Scientist: What surface does the binder cover on this anti-anti-sigma regulatory factor from Mycobacterium?

Colleague: An exposed strand and the largely hydrophobic helical surface beside it, with charged residues around the rim. The structures we discuss are computed, and each change in binding is a model's prediction rather than a measurement.

Scientist: Here is the target: MAPALTLNTDRGADGTPRVVVAGEIDLSNTAELTRALIDARAGSRAPMTVDLSAVKYIDSAGINVLFDHAEEIDRLHVIVHPLLFRVLTISGLSKIAIVESADPPLDGHGPGS

And the starting binder: MEITEKELEELFIKYRYLAKKGLATYRLRAYPVEDKDGKYTYLEIEVVENGKTPKYYYFKEVN

Structure prediction before any mutation:
């Protein structure tokens, strides 16, 4: 069975498109990610957000999708899982996009032991 | 093979370029590790150049 990937599109507080990604990103599902970004962008160069806060695994195909779209968007915001924040910053993504670390979720089932 | 942050940056510069040309693939997996010395993040980077065996690099984030 292919890695699970969940894609949802909504809008941020300023009305910009936001694509929320969960699961694992690799070559088997980067086409789905690409399609979601293209659809959310709707042919515009307007700013948008890609929320990867629930993603702990990404390969070169997934990273290339982000780099390719950053070239076509005036201001791409990428929210990343805390575990991946440093490595994605080091990868050079922060030179072409705004990369921010997600806060840990607080859903009322907080940290156990 | 464990690498420094600078070596990781150089690795990304090279392999992002090669991956765009279809000559290599890299995969990133990060996970938390807890031992008796504390908690830290462990990054595994798998690099596969076409026609070669995979190489594995590790970066340990201690802050």
């Amino acid at each position: 069975m292919a890695p699970a990937l969940t894609l949802n599109t909504d809008r941020g507080a300023d009305g910009t498109p936001r694509v929320v990604v969960a699961g694992e990103i690799d070559l088997s599902n980067t086409a789905e990610l690409t399609r979601a970004l293209i659809d959310a962008r709707a042919g515009s160069r307007a700013p948008m957000t890609v929320d990867l806060s629930a993603v702990k695994y990404i390969d070169s195909a997934g990273i290339n999708v982000l780099f390719d779209h950053a070239e076509e968007i005036d201001r791409l915001h990428v929210i990343v899982h805390p575990l991946l924040f440093r490595v994605l910053t080091i990868s050079g993504l922060s030179k072409i996009a705004i990369v921010e670390s997600a806060d840990p979720p607080l859903d009322g089932h907080g940290p156990g032991s | 093979m464990e690498i420094t942050e600078k070596e990781l940056e150089e690795l990304f510069i090279k392999y992002r370029y090669l991956a765009k040309k279809g000559l290599a693939t890299y995969r990133l997996r990060a996970y938390p590790v807890e031992d008796k010395d504390g908690k830290y993040t462990y990054l595994e980077i798998e690099v596969v150049e076409n026609g070669k065996t995979p190489k594995y690099y590790y970066f340990k984030e201690v802050n």

How do they meet?

Colleague: The binder's first strand pairs with the target's backbone, Y26 with target S60 and L28 with target I58. Its helix rests on target V87, I90 and S91. Each step makes swaps in the best design so far and is compared with it.

Scientist: Take T41L/Y42F. Binder T41 lies against target L83, while Y42 has no lasting contact.

Colleague: Predicted binding is unchanged, so neither swap is kept. L41 only grazes target L83, and F42 stays out of the interface.

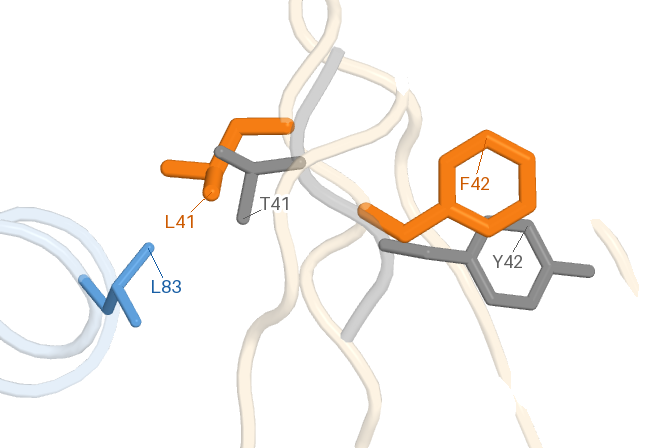
T41L/Y42F near target L83, with old side chains gray, new ones orange and target residues blue. These views use one predicted model apiece and draw its polar contacts as dashes; only those that persist from model to model count as bonds in the text.

Scientist: And T25S/L43I/I45L/E61V? T25 brushes target S60, L43 meets target V87, I45 makes no steady contact, and E61 forms a salt bridge with target R86.

Colleague: The set is predicted to be tolerated, but is not kept. The pose shifts, with I43 still on target V87 and V61 against target R86. That salt bridge seems dispensable.

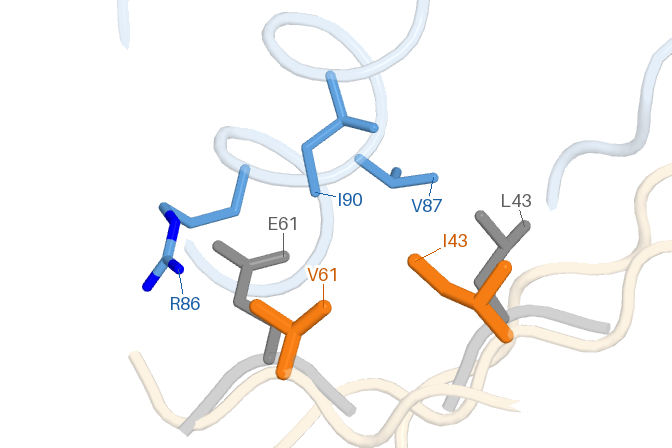
L43I/E61V beside target R86, V87 and I90, with the old binder overlaid on the new pose.

Scientist: What about A19P/Y26L/R27T/A30K? A19 grazes target S60 and N64, Y26 contacts target S60 and I63, R27 covers target Y57 and D59, and A30 meets target L83.

Colleague: Predicted binding is reduced, and the model cannot place the binder reliably. Proline may disturb the helix, or the three strand swaps may spoil the fit.

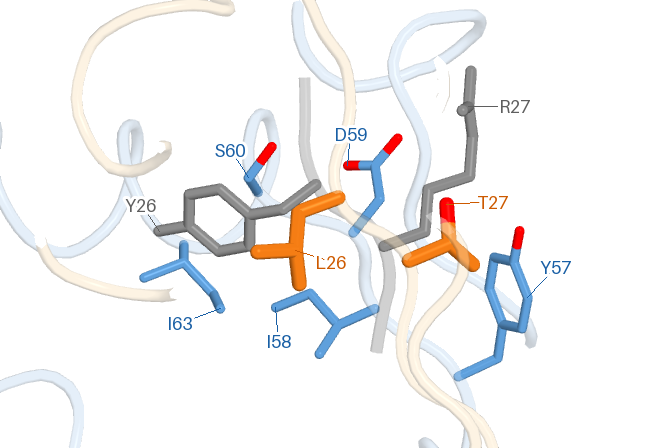
Y26L/R27T with target Y57, I58, D59, S60 and I63.

Scientist: Consider F12Q/R16Y/R27Y/E61N. F12 sits on target V87, I90 and S91, R16 on target F67, R27 on target Y57 and D59, and E61 on target R86.

Colleague: This is a poorer predicted binder, without a dependable pose. Polar glutamine may suit that hydrophobic patch badly, though any of the four could contribute.

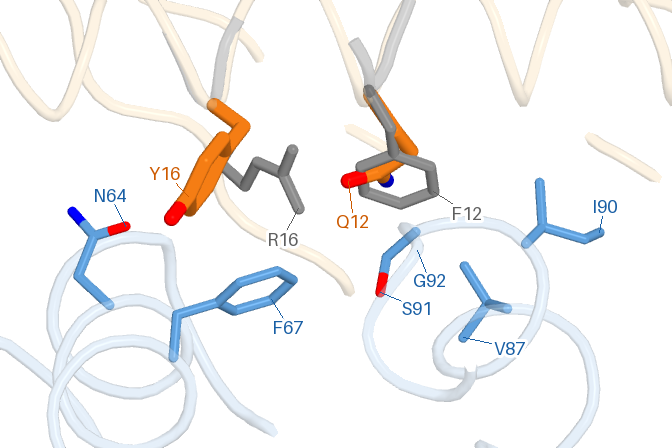
F12Q/R16Y, overlaid on the earlier pose, near target F67, V87, I90 and S91.

Scientist: How about F12R/L28Y? F12 covers that same patch, and L28 nestles among target I58, I63 and V87.

Colleague: The pair is expected to hurt, and no convincing complex emerges. A charge at 12 and a bulky polar ring at 28 could each clash with nonpolar surroundings.

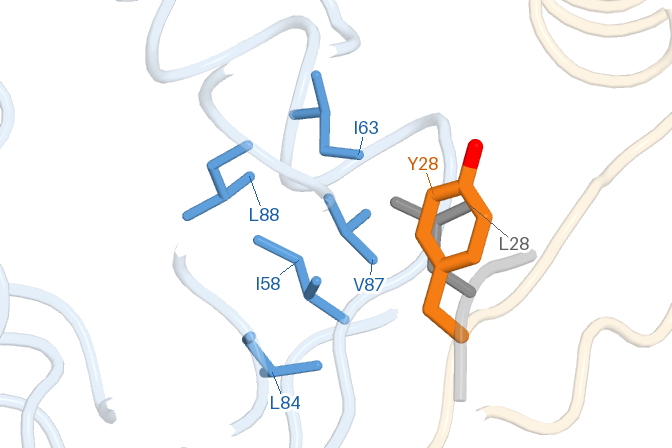
L28Y among target I58, I63, L84, V87 and L88.

Scientist: And F12V alone, replacing the ring on target V87, I90 and S91?

Colleague: Predicted binding stays level, so F12 remains. Valine reaches only target S91, and L28 loses its backbone bond to target I58. Apparently a small nonpolar residue can stand in for the ring.

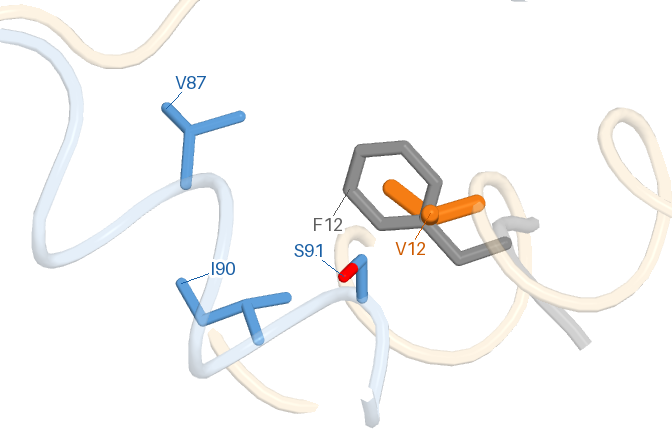
F12V beside target V87, I90 and S91.

Scientist: What of F59V? Binder F59, on the third strand, has no stable target contact.

Colleague: It is predicted to be tolerated, with no gain to keep. Valine makes no lasting contact either, which probably explains it.

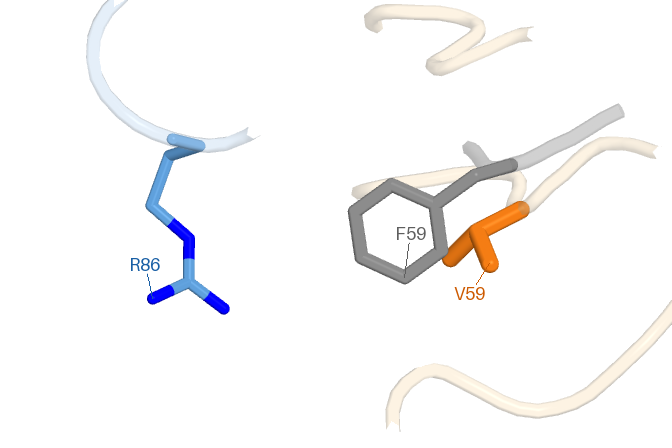
F59V near target R86.

Scientist: Then L28K/F59L? L28 fills the space by target I58, I63 and V87, while F59 is off the interface.

Colleague: The modelled interaction gets weaker, and the pose becomes uncertain. Since 59 accepted valine, I suspect the lysine, whose charge would be costly to bury.

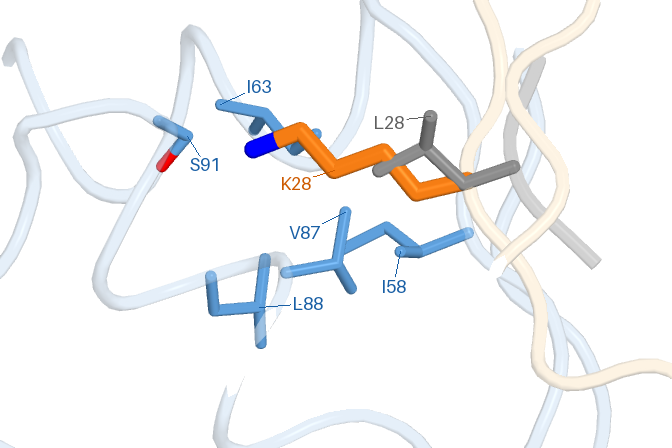
L28K, overlaid on the earlier pose, among target I58, I63, V87, L88 and S91.

Scientist: What does Y31R/P32V do? Y31 skims target L83, and P32 rests on it.

Colleague: Predicted binding is improved, and this becomes the best design so far. R31 lies on target Y57, while V32 pairs with the backbone of target K56 and contacts target H81, L83 and L84. The strand slides by two residues, so L28 now pairs with target S60, and R27 forms a salt bridge with target D59. Valine has the backbone NH that proline lacks, which plausibly extends the pairing, though the two swaps are not separated.

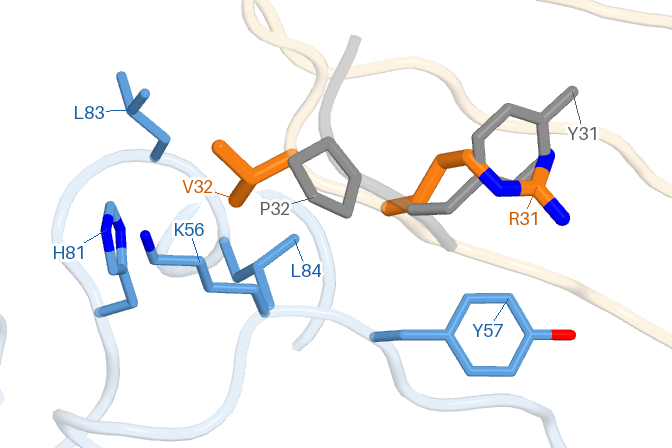
Y31R/P32V with target K56, Y57, H81, L83 and L84, the old binder overlaid on the new pose.

Scientist: From there, R29N/V32E? R29 leans on target Y57, and V32 has the contacts you just described.

Colleague: That is predicted to be damaging. Both new residues make only glancing contact, and the strand slips back, with Y26 again pairing with target S60. Glutamate probably fits poorly beside the target's leucines, though N29 may share responsibility.

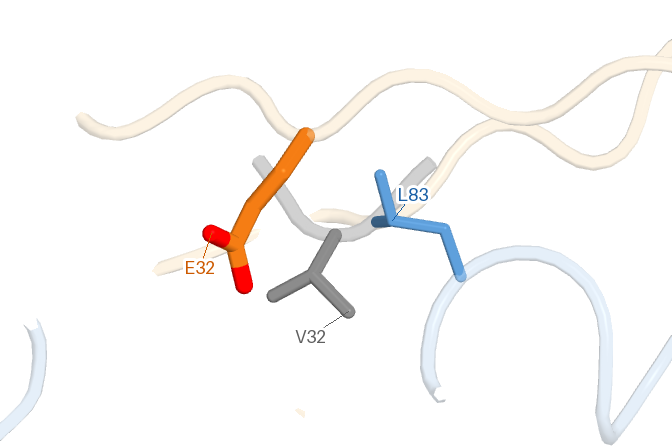
V32E near target L83, with the old binder overlaid on the new pose.

Scientist: And T41L by itself? In the current pose, T41 hydrogen-bonds to the backbone of target L83.

Colleague: The modelled interaction gets much stronger, so L41 is carried forward. It only brushes target L83 and L84. Elsewhere R16 gains a hydrogen bond to target S91 and R29 one to target Y57, while E61 leaves target R86. Leucine may suit this nonpolar area, but the contacts hardly explain so large a gain. It made no predicted difference alongside Y42F in the original pose, so context seems to matter.

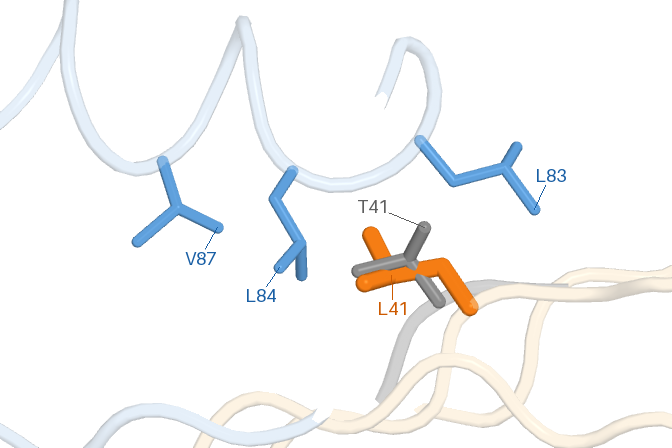
T41L beside target L83, L84 and V87.

Scientist: Now F12L/L28Y/V32E/E61V. F12 touches target I90 and S91, L28 bonds to target S60, V32 pairs with target K56, and E61 grazes target L83.

Colleague: A far poorer predicted binder. E32 loses contact, and the strand returns to its original register, with Y28 opposite target I58. L12 and V61 find hydrophobic contacts, but these apparently cannot compensate. Both variants containing V32E slip this way, which points toward it without isolating it.

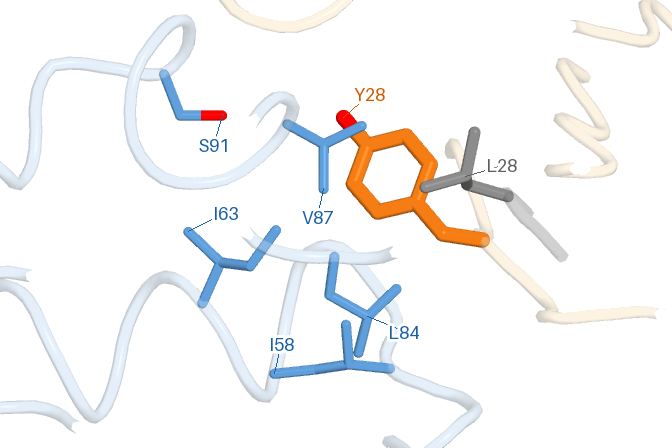
L28Y near target I58, I63 and V87, with the old binder overlaid on the new pose.

Scientist: What about A30R/E34D? A30 pairs with target I58 and touches target V87, and E34 forms a salt bridge with target K56.

Colleague: Predicted binding is greatly reduced. The pose moves, R30 pairs with target K56 instead, and D34 loses the bridge, as R27 does with target D59. Arginine may be too large and charged for alanine's place, and aspartate may be too short.

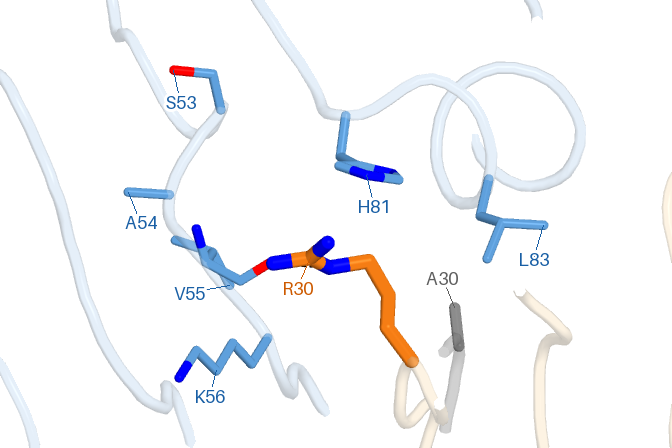
A30R near target V55, K56, H81 and L83, with the old binder overlaid on the new pose.

Scientist: And E61A, where the glutamate only skims target L83?

Colleague: The modelled interaction is about the same, so E61 stays. Alanine makes no steady contact, suggesting little was there to lose.

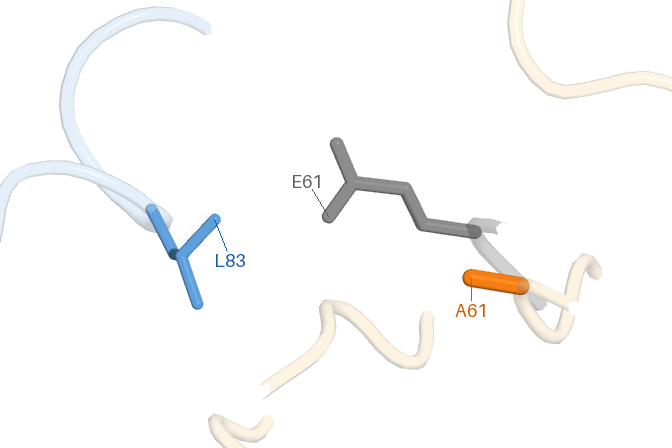
E61A near target L83.

Scientist: Take E5Y/E9Q/Y26Q/R31S. E5 and E9 form salt bridges with target R86, Y26 rests on target S60, and R31 bridges to target E24 while lying on target Y57.

Colleague: These are expected to hurt badly. Y5 still contacts target R86 and Q9 target I90, but Q26 loses contact and S31 makes only faint ones. All three salt bridges go, as does E34's with target K56. Losing so much charge pairing is a likely cause.

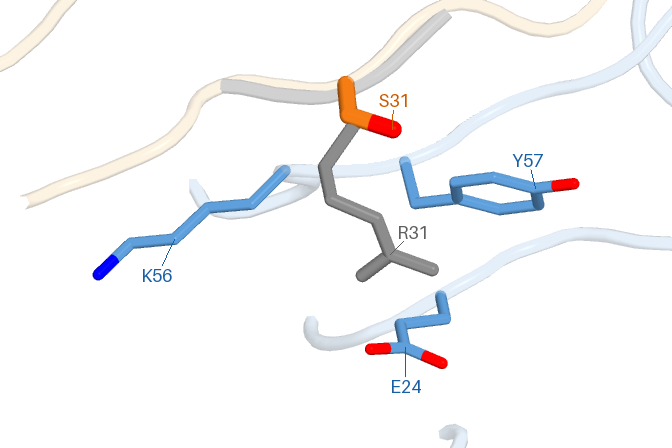
R31S with target E24, K56 and Y57.

Scientist: How does F12L/L28F/L41V/E61Q fare? F12 meets target I90 and S91, L28 bonds to target S60, and L41 and E61 both brush target L83.

Colleague: The modelled interaction gets weaker. Yet L12 keeps the same partners, F28 adds packing on target I63 and S91, V41 reaches target V87, and Q61 bonds to target L83's backbone. Possibly it matters more that R27 loses its bridge to target D59 and R16 approaches the like charge of target K95.

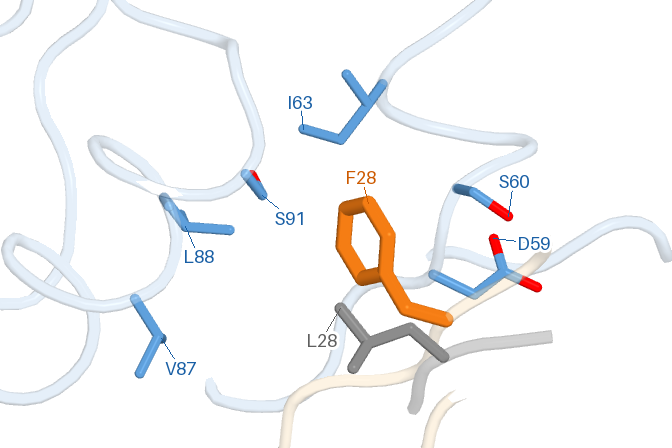
L28F among target D59, S60, I63, V87, L88 and S91.

Scientist: And I3V/E9K/K39D/E61A? I3 has no steady contact, E9 bridges to target R86 and touches target I90, K39 lies near target K56, and E61 grazes target L83.

Colleague: The combination is predicted to be advantageous and becomes the best design so far. V3 stays clear, K9 keeps target I90 but loses the bridge, and D39 and A61 make light contacts. L41 now settles against target R86 and V87. Removing the repulsion between binder K39 and target K56 may help, but no single swap can be credited.

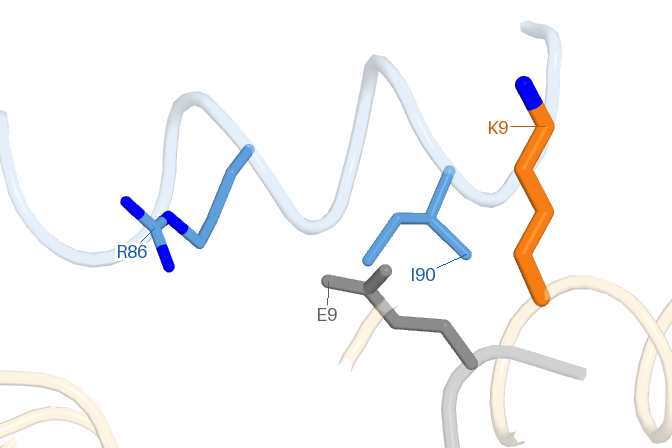
E9K beside target R86 and I90.

Scientist: What about A30L? The alanine pairs with target I58 and touches target V87.

Colleague: Predicted binding is reduced. Leucine keeps the pairing and adds packing on target I58 and L84, but R27 loses target D59 and V32 loses target L83. The larger side chain probably nudges the strand from its preferred fit.

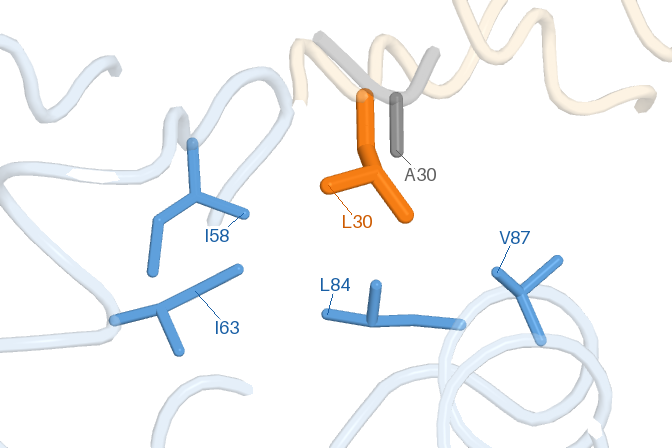
A30L among target I58, I63, L84 and V87.

Scientist: So which design comes out best?

Colleague: The one carrying I3V/E9K/Y31R/P32V/K39D/T41L/E61A, a far better predicted binder than the start, with a confidently modelled interface. Its sequence is: MEVTEKELKELFIKYRYLAKKGLATYRLRARVVEDKDGDYLYLEIEVVENGKTPKYYYFKAVN

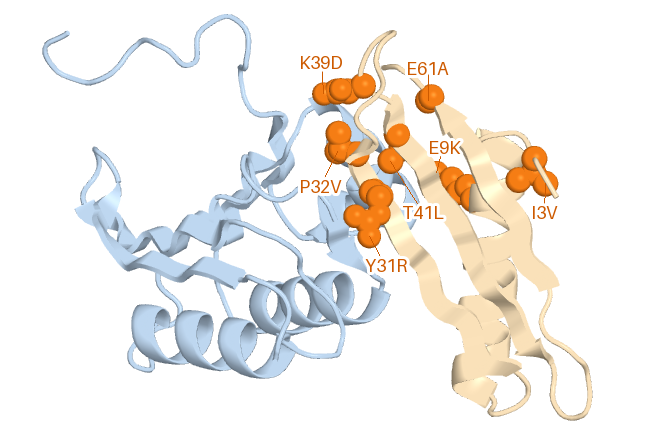
The final complex, with the target pale blue, the binder pale orange and side chains that differ from the start as orange spheres.

Scientist: What does this target want from a binder?

Colleague: The predictions favor a strand whose positions 28, 30 and 32 pair with target S60, I58 and K56. They favor leucine at 28, a small alanine at 30 and valine at 32, with leucine at 41 over target L83 and V87, and nonpolar residues at 12 and 43. Around that core, the favored design matches charges: binder R27 with target D59, R31 with target E24, E34 with target K56, and E5 with target R86. Position 61 is forgiving.

The predictions argue against charged or bulkier residues at 28 and 30, glutamate or proline at 32, and stripping several salt bridges at once, though much of that evidence comes from combined swaps. Extra hydrophobic contact is not expected to help when it costs the strand its alignment or its charge partners.